# Nanobody variants against a DUF1249 domain-containing protein

The target was a DUF1249 domain-containing protein: MSAVLDSRQALLPGRFGFLMGLYAENYHRLVRLFAPQELPPGFYLSSVDDGLDVRLQVQERHPYTLELELTYNFVDAHTGQPSPSAQLRMYTDAHVAEALHCHPGRHLWQVLGPFPPAHTVLQHRLRMNGFLSRWLEYLAEQGHSKGTLERLEDHQSPDEALQEPPNEPL

The starting nanobody, numbered sequentially along its chain, was: ELQLVESGGGLVQAGGSLTVSCAASGFTEKYHSDGWSRQAPGKERELVAVIKVKGGTLYEDTVKGRFTISRDNAKNTLYLQMNSLKPEDTAMYYCARLDLYEPLKVYWGQGTQVTVSG

Predicted starting complex, target first:
């Protein structure tokens, strides 16, 4: 019976260590795939011959972090929703990346409530970041790379297009 | 208002050809993906063809080589040329547009019926 107890106790610290390893792995996968830490803010598209387009948005940059959105750029015929999608944060000083949320596109607190138990948060983060790891691997296998990535024109806000004092934005 | 309107459906004999069209109105965004899906009676809607933002195309295996998707951005019109039609191609054909900047908004047309006899 001691082996069962040892396994359970090892699982709790091991799950946290596994999550930290997953963050590091996802960082390196992102660097190898698209090197987003080298990209200015903007919209990027990656196209391969026999695969769906991938949309990358570099949203915010700070000295040691950046926020990204990674999305397939087409519709799932069964659900009518673009899938999959992930909101990501990269920590360039620590060499880790985390998925903040993945499809269905809700924040952690909206999924789990305002005061979830720590173990529930850990399991949710393991699931999201495990999905991200598999998805990044699949994208690389399909031929996506820095060489397939192209920066698109910046999206102009309707407010910027209307320089008059507007009553309503478009 | 933003609209997609399909046209060009009809009855055609097996082995024949038909082109369906999708007119897009009110759309101003430059970067978009477009596609055709179809739904046969008693079946789920299935993706048929995609034209990607930069013009690359994808086809469902059973239509590859027979169907050609194309897009005229100046006319804001999407086309599906269907050759060597088979009875199993009988379905309601729907066009769809996905804007790159708003990837959670999918626009669908109302559909155009294609019926292949014989």
């Amino acid at each position: 019976m001691s082996a069962v107890l040892d396994s359970r106790q090892a699982l709790l610290p091991g799950r946290f260590g596994f999550l930290m390893g997953l963050y590091a792995e996802n960082y390196h996968r992102l660097v190898r795939l698209f090197a987003p830490q080298e990209l200015p803010p903007g919209f990027y598209l990656s196209s391969v011959d026999d695969g769906l387009d991938v949309r990358l948005q570099v949203q915010e940059r700070h000295p040691y972090t950046l926020e990204l959105e990674l999305t397939y750029n087409f519709v799932d015929a069964h659900t009518g929703q673009p899938s999959p999608s992930a909101q990501l944060r990269m920590y360039t000083d620590a060499h880790v990346a985390e998925a903040l949320h993945c499809h269905p596109g809700r924040h952690l607190w909206q999924v789990l409530g305002p005061f979830p138990p720590a173990h529930t948060v850990l399991q949710h983060r393991l699931r999201m970041n495990g999905f991200l790891s598999r998805w990044l691997e699949y994208l690389a296998e399909q031929g996506h790379s820095k060489g397939t990535l192209e920066r698109l024109e910046d999206h102009q806000s309707p407010d910027e297009a209307l320089q008059e004092p507007p009553n309503e934005p478009l | 208002e933003l609209q997609l309107v399909e046209s060009g459906g009809g009855l055609v004999q097996a082995g024949g050809s038909l082109t369906v069209s999708c007119a897009a109105s009110g759309f101003t965004e430059k970067y978009h993906s477009d596609g055709w899906s179809r739904q046969a009676p008693g079946k789920e809607r299935e993706l048929v063809a995609v034209i990607k933002v930069k013009g690359g195309t994808l086809y469902e295996d059973t239509v590859k080589g027979r169907f050609t998707i194309s897009r005229d951005n100046a006319k804001n019109t999407l086309y599906l040329q269907m050759n060597s039609l088979k009875p199993e191609d009988t379905a309601m054909y729907y066009c769809a547009r996905l804007d790159l900047y708003e990837p959670l908004k999918v626009y669908w047309g109302q559909g155009t019926q294609v019926t292949v006899s014989g």

All structures and binding outcomes described here were computed, not measured.

## CDR1 and its neighboring loops

Modeling placed Y31W+L58A below the parent sequence, meaning the best design so far. In the binder's CDR1, Y31 had rested against target L152 and E153 and hydrogen-bonded to the E153 backbone, while L58 in CDR2 had met target D50 and L52. The variant could not be positioned reliably, so either the larger ring or the shortened side chain may have been responsible.

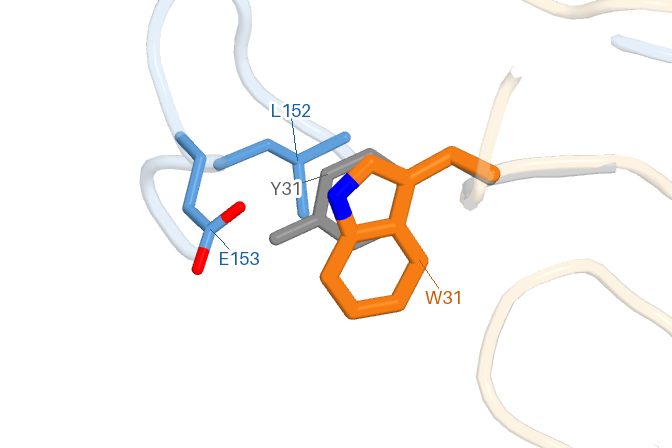
Y31W is overlaid on the parent pose beside target L152 and E153, with the old side chain gray, the new one orange and target residues blue. The close-ups each come from a single predicted structure, whose polar contacts are dashed; the text follows the consensus of the predictions, so the two can differ.

E29Y+D99T had essentially no predicted effect and was not kept. In CDR1, tyrosine gave up the glutamate's hydrogen bond to target H155, while the CDR3 threonine only grazed target N73. The binder shifted, and new contacts, including those from its E102 to target F43 and Q57, may have offset the losses.

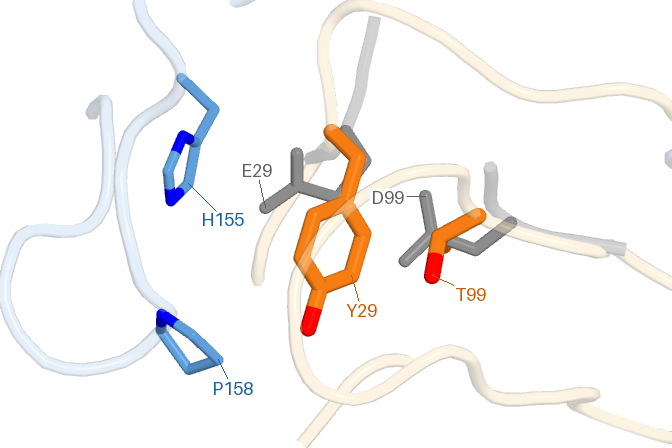
E29Y+D99T is shown with target H155 and P158.

## CDR3 and the target's strands

One would expect the L100I+L104M variant to bind more tightly, and it became the parent sequence. Within CDR3, isoleucine preserved leucine's contacts with target R55 and L152. Methionine still touched target P82 but also reached target S85 and P104. Its long, flexible side chain may have fitted that surface better, although neither change was tested alone.

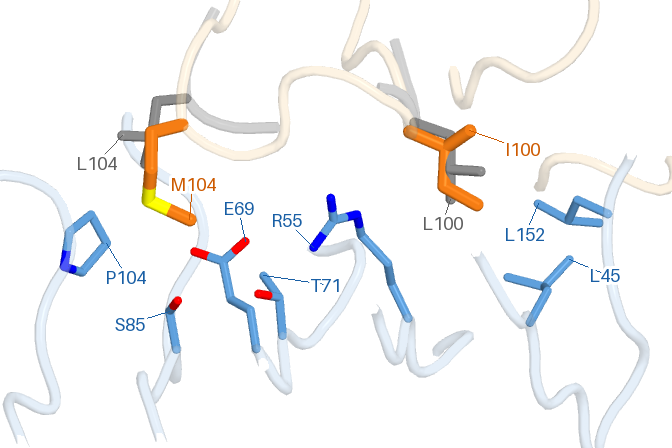
L100I+L104M is shown with target R55, S85, P104 and L152.

Incorporating I100Y+P103S was predicted to boost affinity, and both CDR3 changes were carried forward. Tyrosine kept the isoleucine's contacts, spread onto target F43 and L45, and hydrogen-bonded to the target backbone at Y44 and L45. Serine exchanged proline's packing against target R55 and T71 for a hydrogen bond to target E69. Broader hydrophobic coverage and the added polar bonds could both have helped.

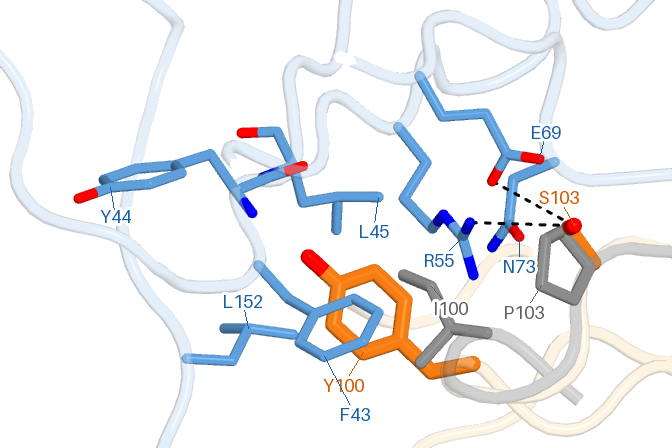
I100Y+P103S is shown with target F43, Y44, L45, R55 and E69.

## CDR1, CDR2 and the target's loops

Modeling placed Y31A+L58W far below the parent sequence. Alanine lost the CDR1 tyrosine's hold on target L152 and E153, while the CDR2 tryptophan retained target G51 and L52 but not D50, and the binder shifted. Both variants altering this pair had fared poorly, suggesting a preference for binder Y31, L58 or both.

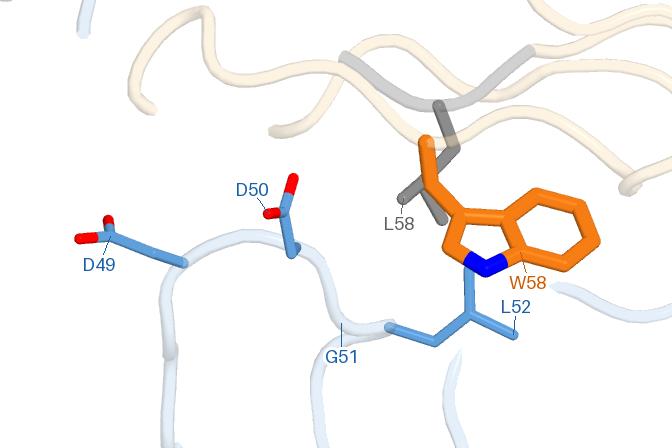
L58W is shown with target D49, D50, G51 and L52.

K30S+S103N was predicted to be strongly unfavorable. Binder K30 in CDR1 had formed a salt bridge with target E153, and S103 in CDR3 had hydrogen-bonded to target E69. No dependable complex emerged. Losing the charge pair was a plausible cause, but it could not be separated from the change at 103.

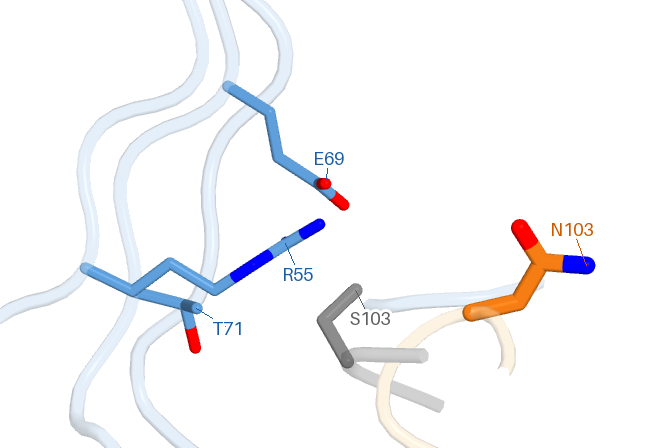
S103N is shown with target R55, E69 and T71.

## CDR3 and the surface around target R55

One would expect the V50Y+Y100V+S103D+K105R variant to bind about as tightly as the parent sequence, which was retained. In CDR3, valine surrendered the tyrosine's broad packing but touched target N73, aspartate lost the bond to target E69, and arginine, like lysine before it, found no steady partner. In CDR2, the new tyrosine traded contact with target F74 for a hydrogen bond to the N73 backbone. Gains in the shifted complex, such as binder Y101 against target L152, may have balanced the losses.

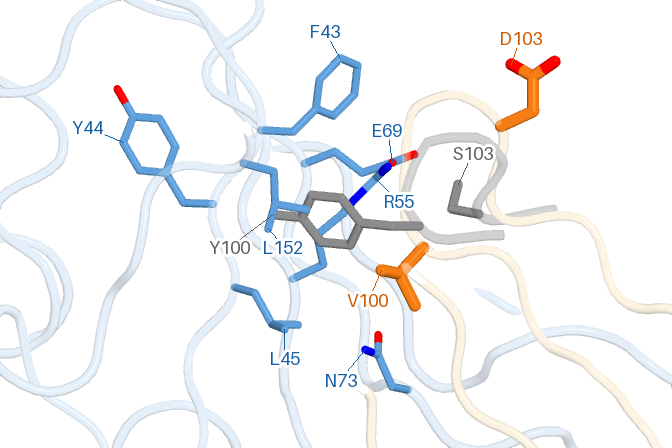
Y100V+S103D is shown with target F43, L45, R55, E69 and N73.

Incorporating Y100I+E102G+K105R+V106Y was predicted to raise affinity, and these CDR3 changes entered the parent sequence. Isoleucine covered less of the target than tyrosine but kept L45 and the backbone bond to R55. Glycine added its own backbone bond to target R55, which glutamate had only brushed. Arginine now formed a salt bridge with target D159, and binder Y106 lay against target V75 and G80 rather than V75 and P82. Because K105R had found no partner in the previous variant, its salt bridge probably depended on the accompanying changes and the altered pose.

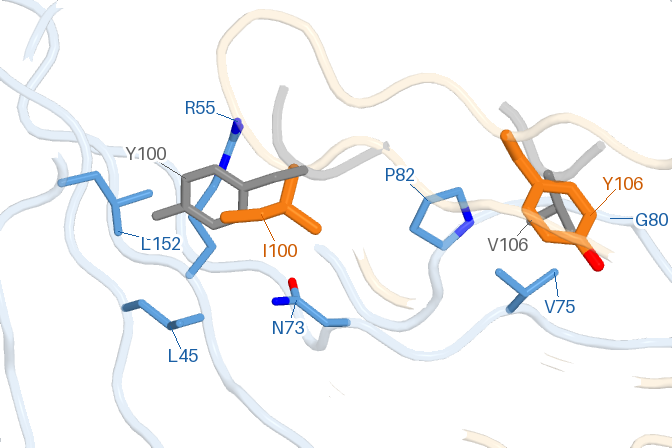
Y100I+V106Y is shown with target L45, R55, V75, G80 and P82.

Modeling ranked K54D+Y101R+S103R+R105T far below the parent sequence. The changes removed the positive partners of target E150 (K54 in CDR2) and D159 (R105 in CDR3). They also removed the binder's Y101 ring, which had contacted target F43, L152, D154, H155 and S157, whereas binder S103 had only skimmed D159. With no reliable pose, lost packing and repulsion between binder D54 and target E150 remained possible explanations.

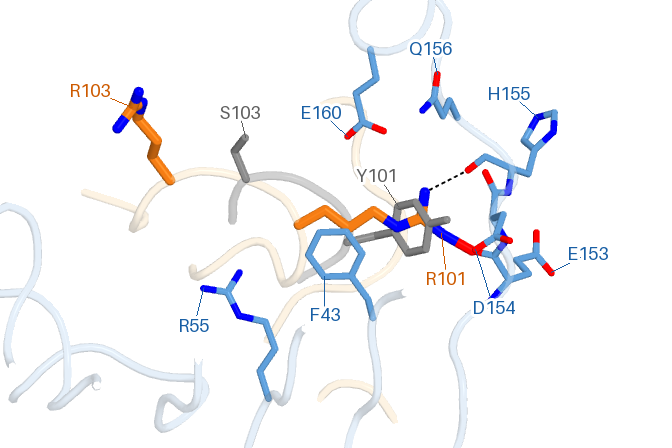
Y101R+S103R is shown with target F43, R55, D154 and H155.

The CDR3 pair I100T+M104I was computed to be unfavorable. Threonine kept the backbone bond to target R55 but left hydrophobic L45 for polar N73. Isoleucine at binder position 104 retained target R55 and T71 but lost P82. The new hydrogen bond to N73 apparently did not repay the lost nonpolar contacts.

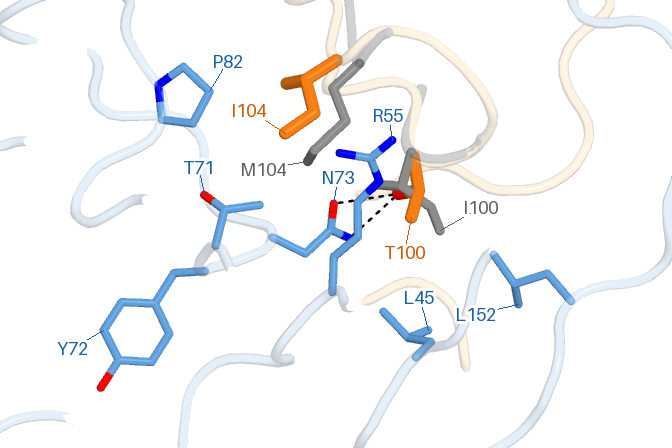
I100T+M104I is shown with target L45, R55, T71, N73 and P82.

## CDR2 and the flanks of CDR3

One would expect the S33L+K54S+L98V+M104E variant to bind much more weakly. Binder S33 in CDR1 had lacked a stable partner, but K54 in CDR2 had paired with target E150. In CDR3, L98 had touched target N73 and V75, and M104 had lain across target R55, T71 and P82. The variant's placement was uncertain, and a lost salt bridge, shorter packing or a charge in methionine's place could each have contributed.

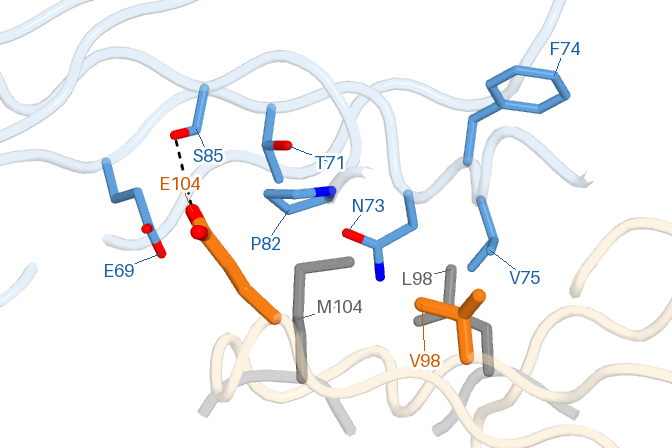
L98V+M104E is shown with target T71, N73, V75 and P82.

Incorporating K52T+Y107L was predicted to reduce affinity sharply. Binder K52 in CDR2 had hydrogen-bonded to the target backbone at V48 and G51 and leaned on D53, while Y107 in CDR3 had made no lasting contact. No trustworthy pose was obtained. Threonine was probably too short to replace lysine's bonds, although Y107 might also have supported the binder's own loop.

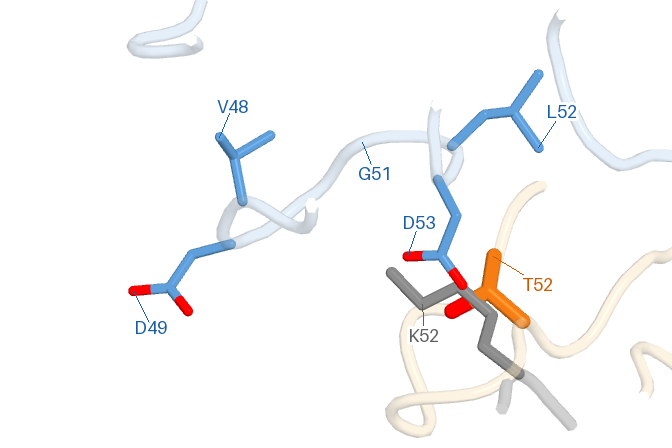
K52T is shown with target V48, G51 and D53.

Modeling put I100L+S103Y+M104G+Y106N, all in CDR3, far below the parent sequence. Leucine touched target R55 and L152 instead of L45, tyrosine found no stable partner, and glycine forfeited all of methionine's packing. Asparagine retained target V75 and G80 and added a hydrogen bond to the G80 backbone. The binder shifted, and its Y31 and G102 lost their bonds to target E153 and R55, so the cost may have spread beyond the changed positions.

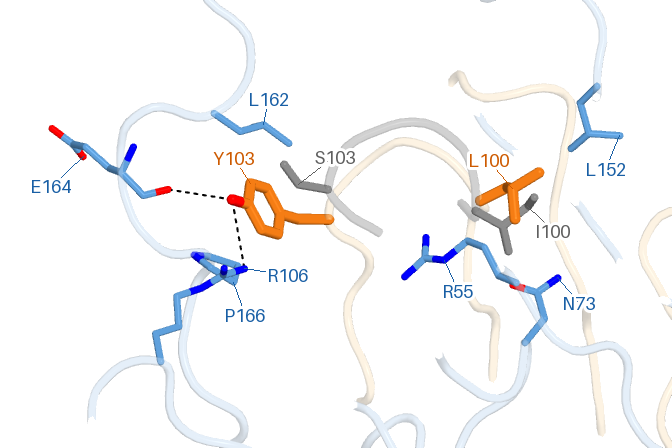
I100L+S103Y is shown with target R55, N73 and L152.

L58N+I100L+Y106W+Y107F was predicted to be highly unfavorable. It put a polar residue where L58 in CDR2 had met target L52. In CDR3, it reshaped the side chain against target L45, enlarged the ring against target V75 and G80, and removed a hydroxyl with no steady target partner. The modeled complex was too uncertain to show which change mattered.

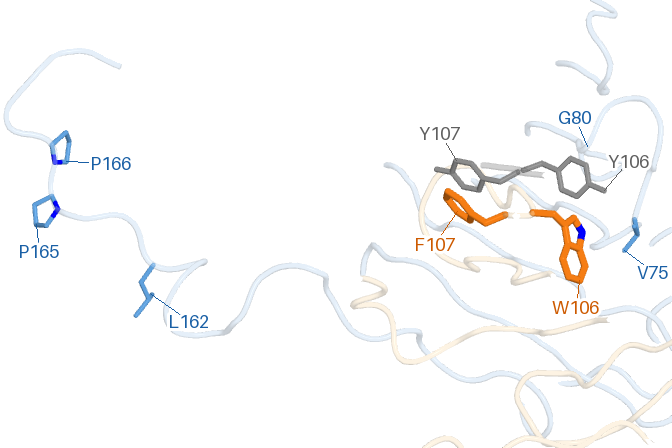
Y106W+Y107F is shown with target V75, G80, L162, P165 and P166.

## The surface around target H155

One would expect the T28M+G102W variant to bind far more weakly. In CDR1, methionine lost threonine's faint contact with target P158. In CDR3, tryptophan gained contacts with target F43, H155, Q156 and S157 but gave up glycine's backbone bond to R55. The binder moved, its Y101 bonded to R55 instead, and its E29 lost the bond to H155. The bulky ring may have gained its contacts by disturbing the surrounding fit.

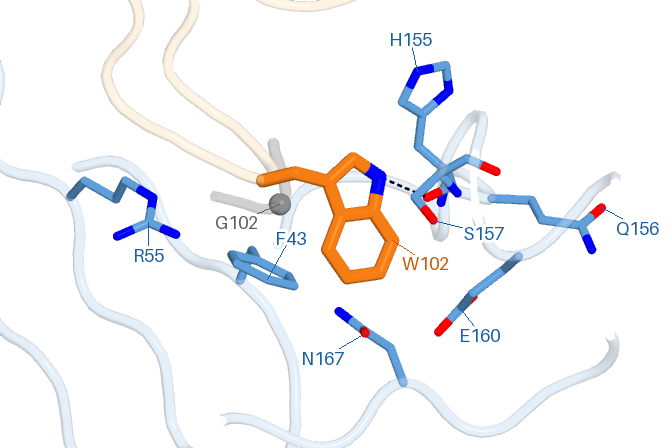
G102W is shown with target F43, R55, H155, Q156 and S157.

## The whole interface

The best design carried L100I+E102G+P103S+L104M+K105R+V106Y. Its interface was modeled with confidence, and its predicted binding was far better than that of the starting nanobody.

Its sequence was: ELQLVESGGGLVQAGGSLTVSCAASGFTEKYHSDGWSRQAPGKERELVAVIKVKGGTLYEDTVKGRFTISRDNAKNTLYLQMNSLKPEDTAMYYCARLDIYGSMRYYWGQGTQVTVSG

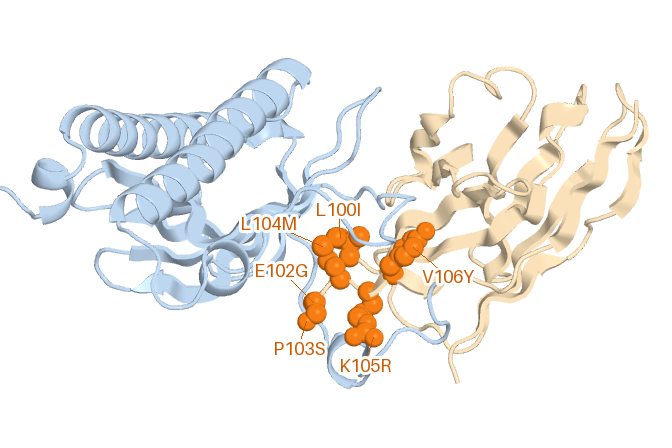
The final complex is shown with the target pale blue, the binder pale orange and side chains that differ from the start as orange spheres.

The predictions favored a CDR3 that combined packing with backbone hydrogen bonds: hydrophobic I100 against target L45, aromatic Y101 against target F43 and H155, and small G102, whose backbone joined that of I100 in bonding to target R55. Farther along, they favored long, nonpolar M104 near target T71 and P82, and Y106 over target V75 and G80.

Around these contacts, the preferred binder set positive K30, K54 and R105 against target E153, E150 and D159, respectively. It kept the long K52 for the target backbone at V48 and G51, aromatic Y31 beside target L152, and aliphatic L58 on target L52.

The predictions disfavored variants that removed those charges, replaced binder Y31 or Y101, put a shorter or charged residue at 104, or added a large ring at 102, even when new contacts appeared. Because every variant combined changes, these preferences applied more firmly to the combinations than to any single residue.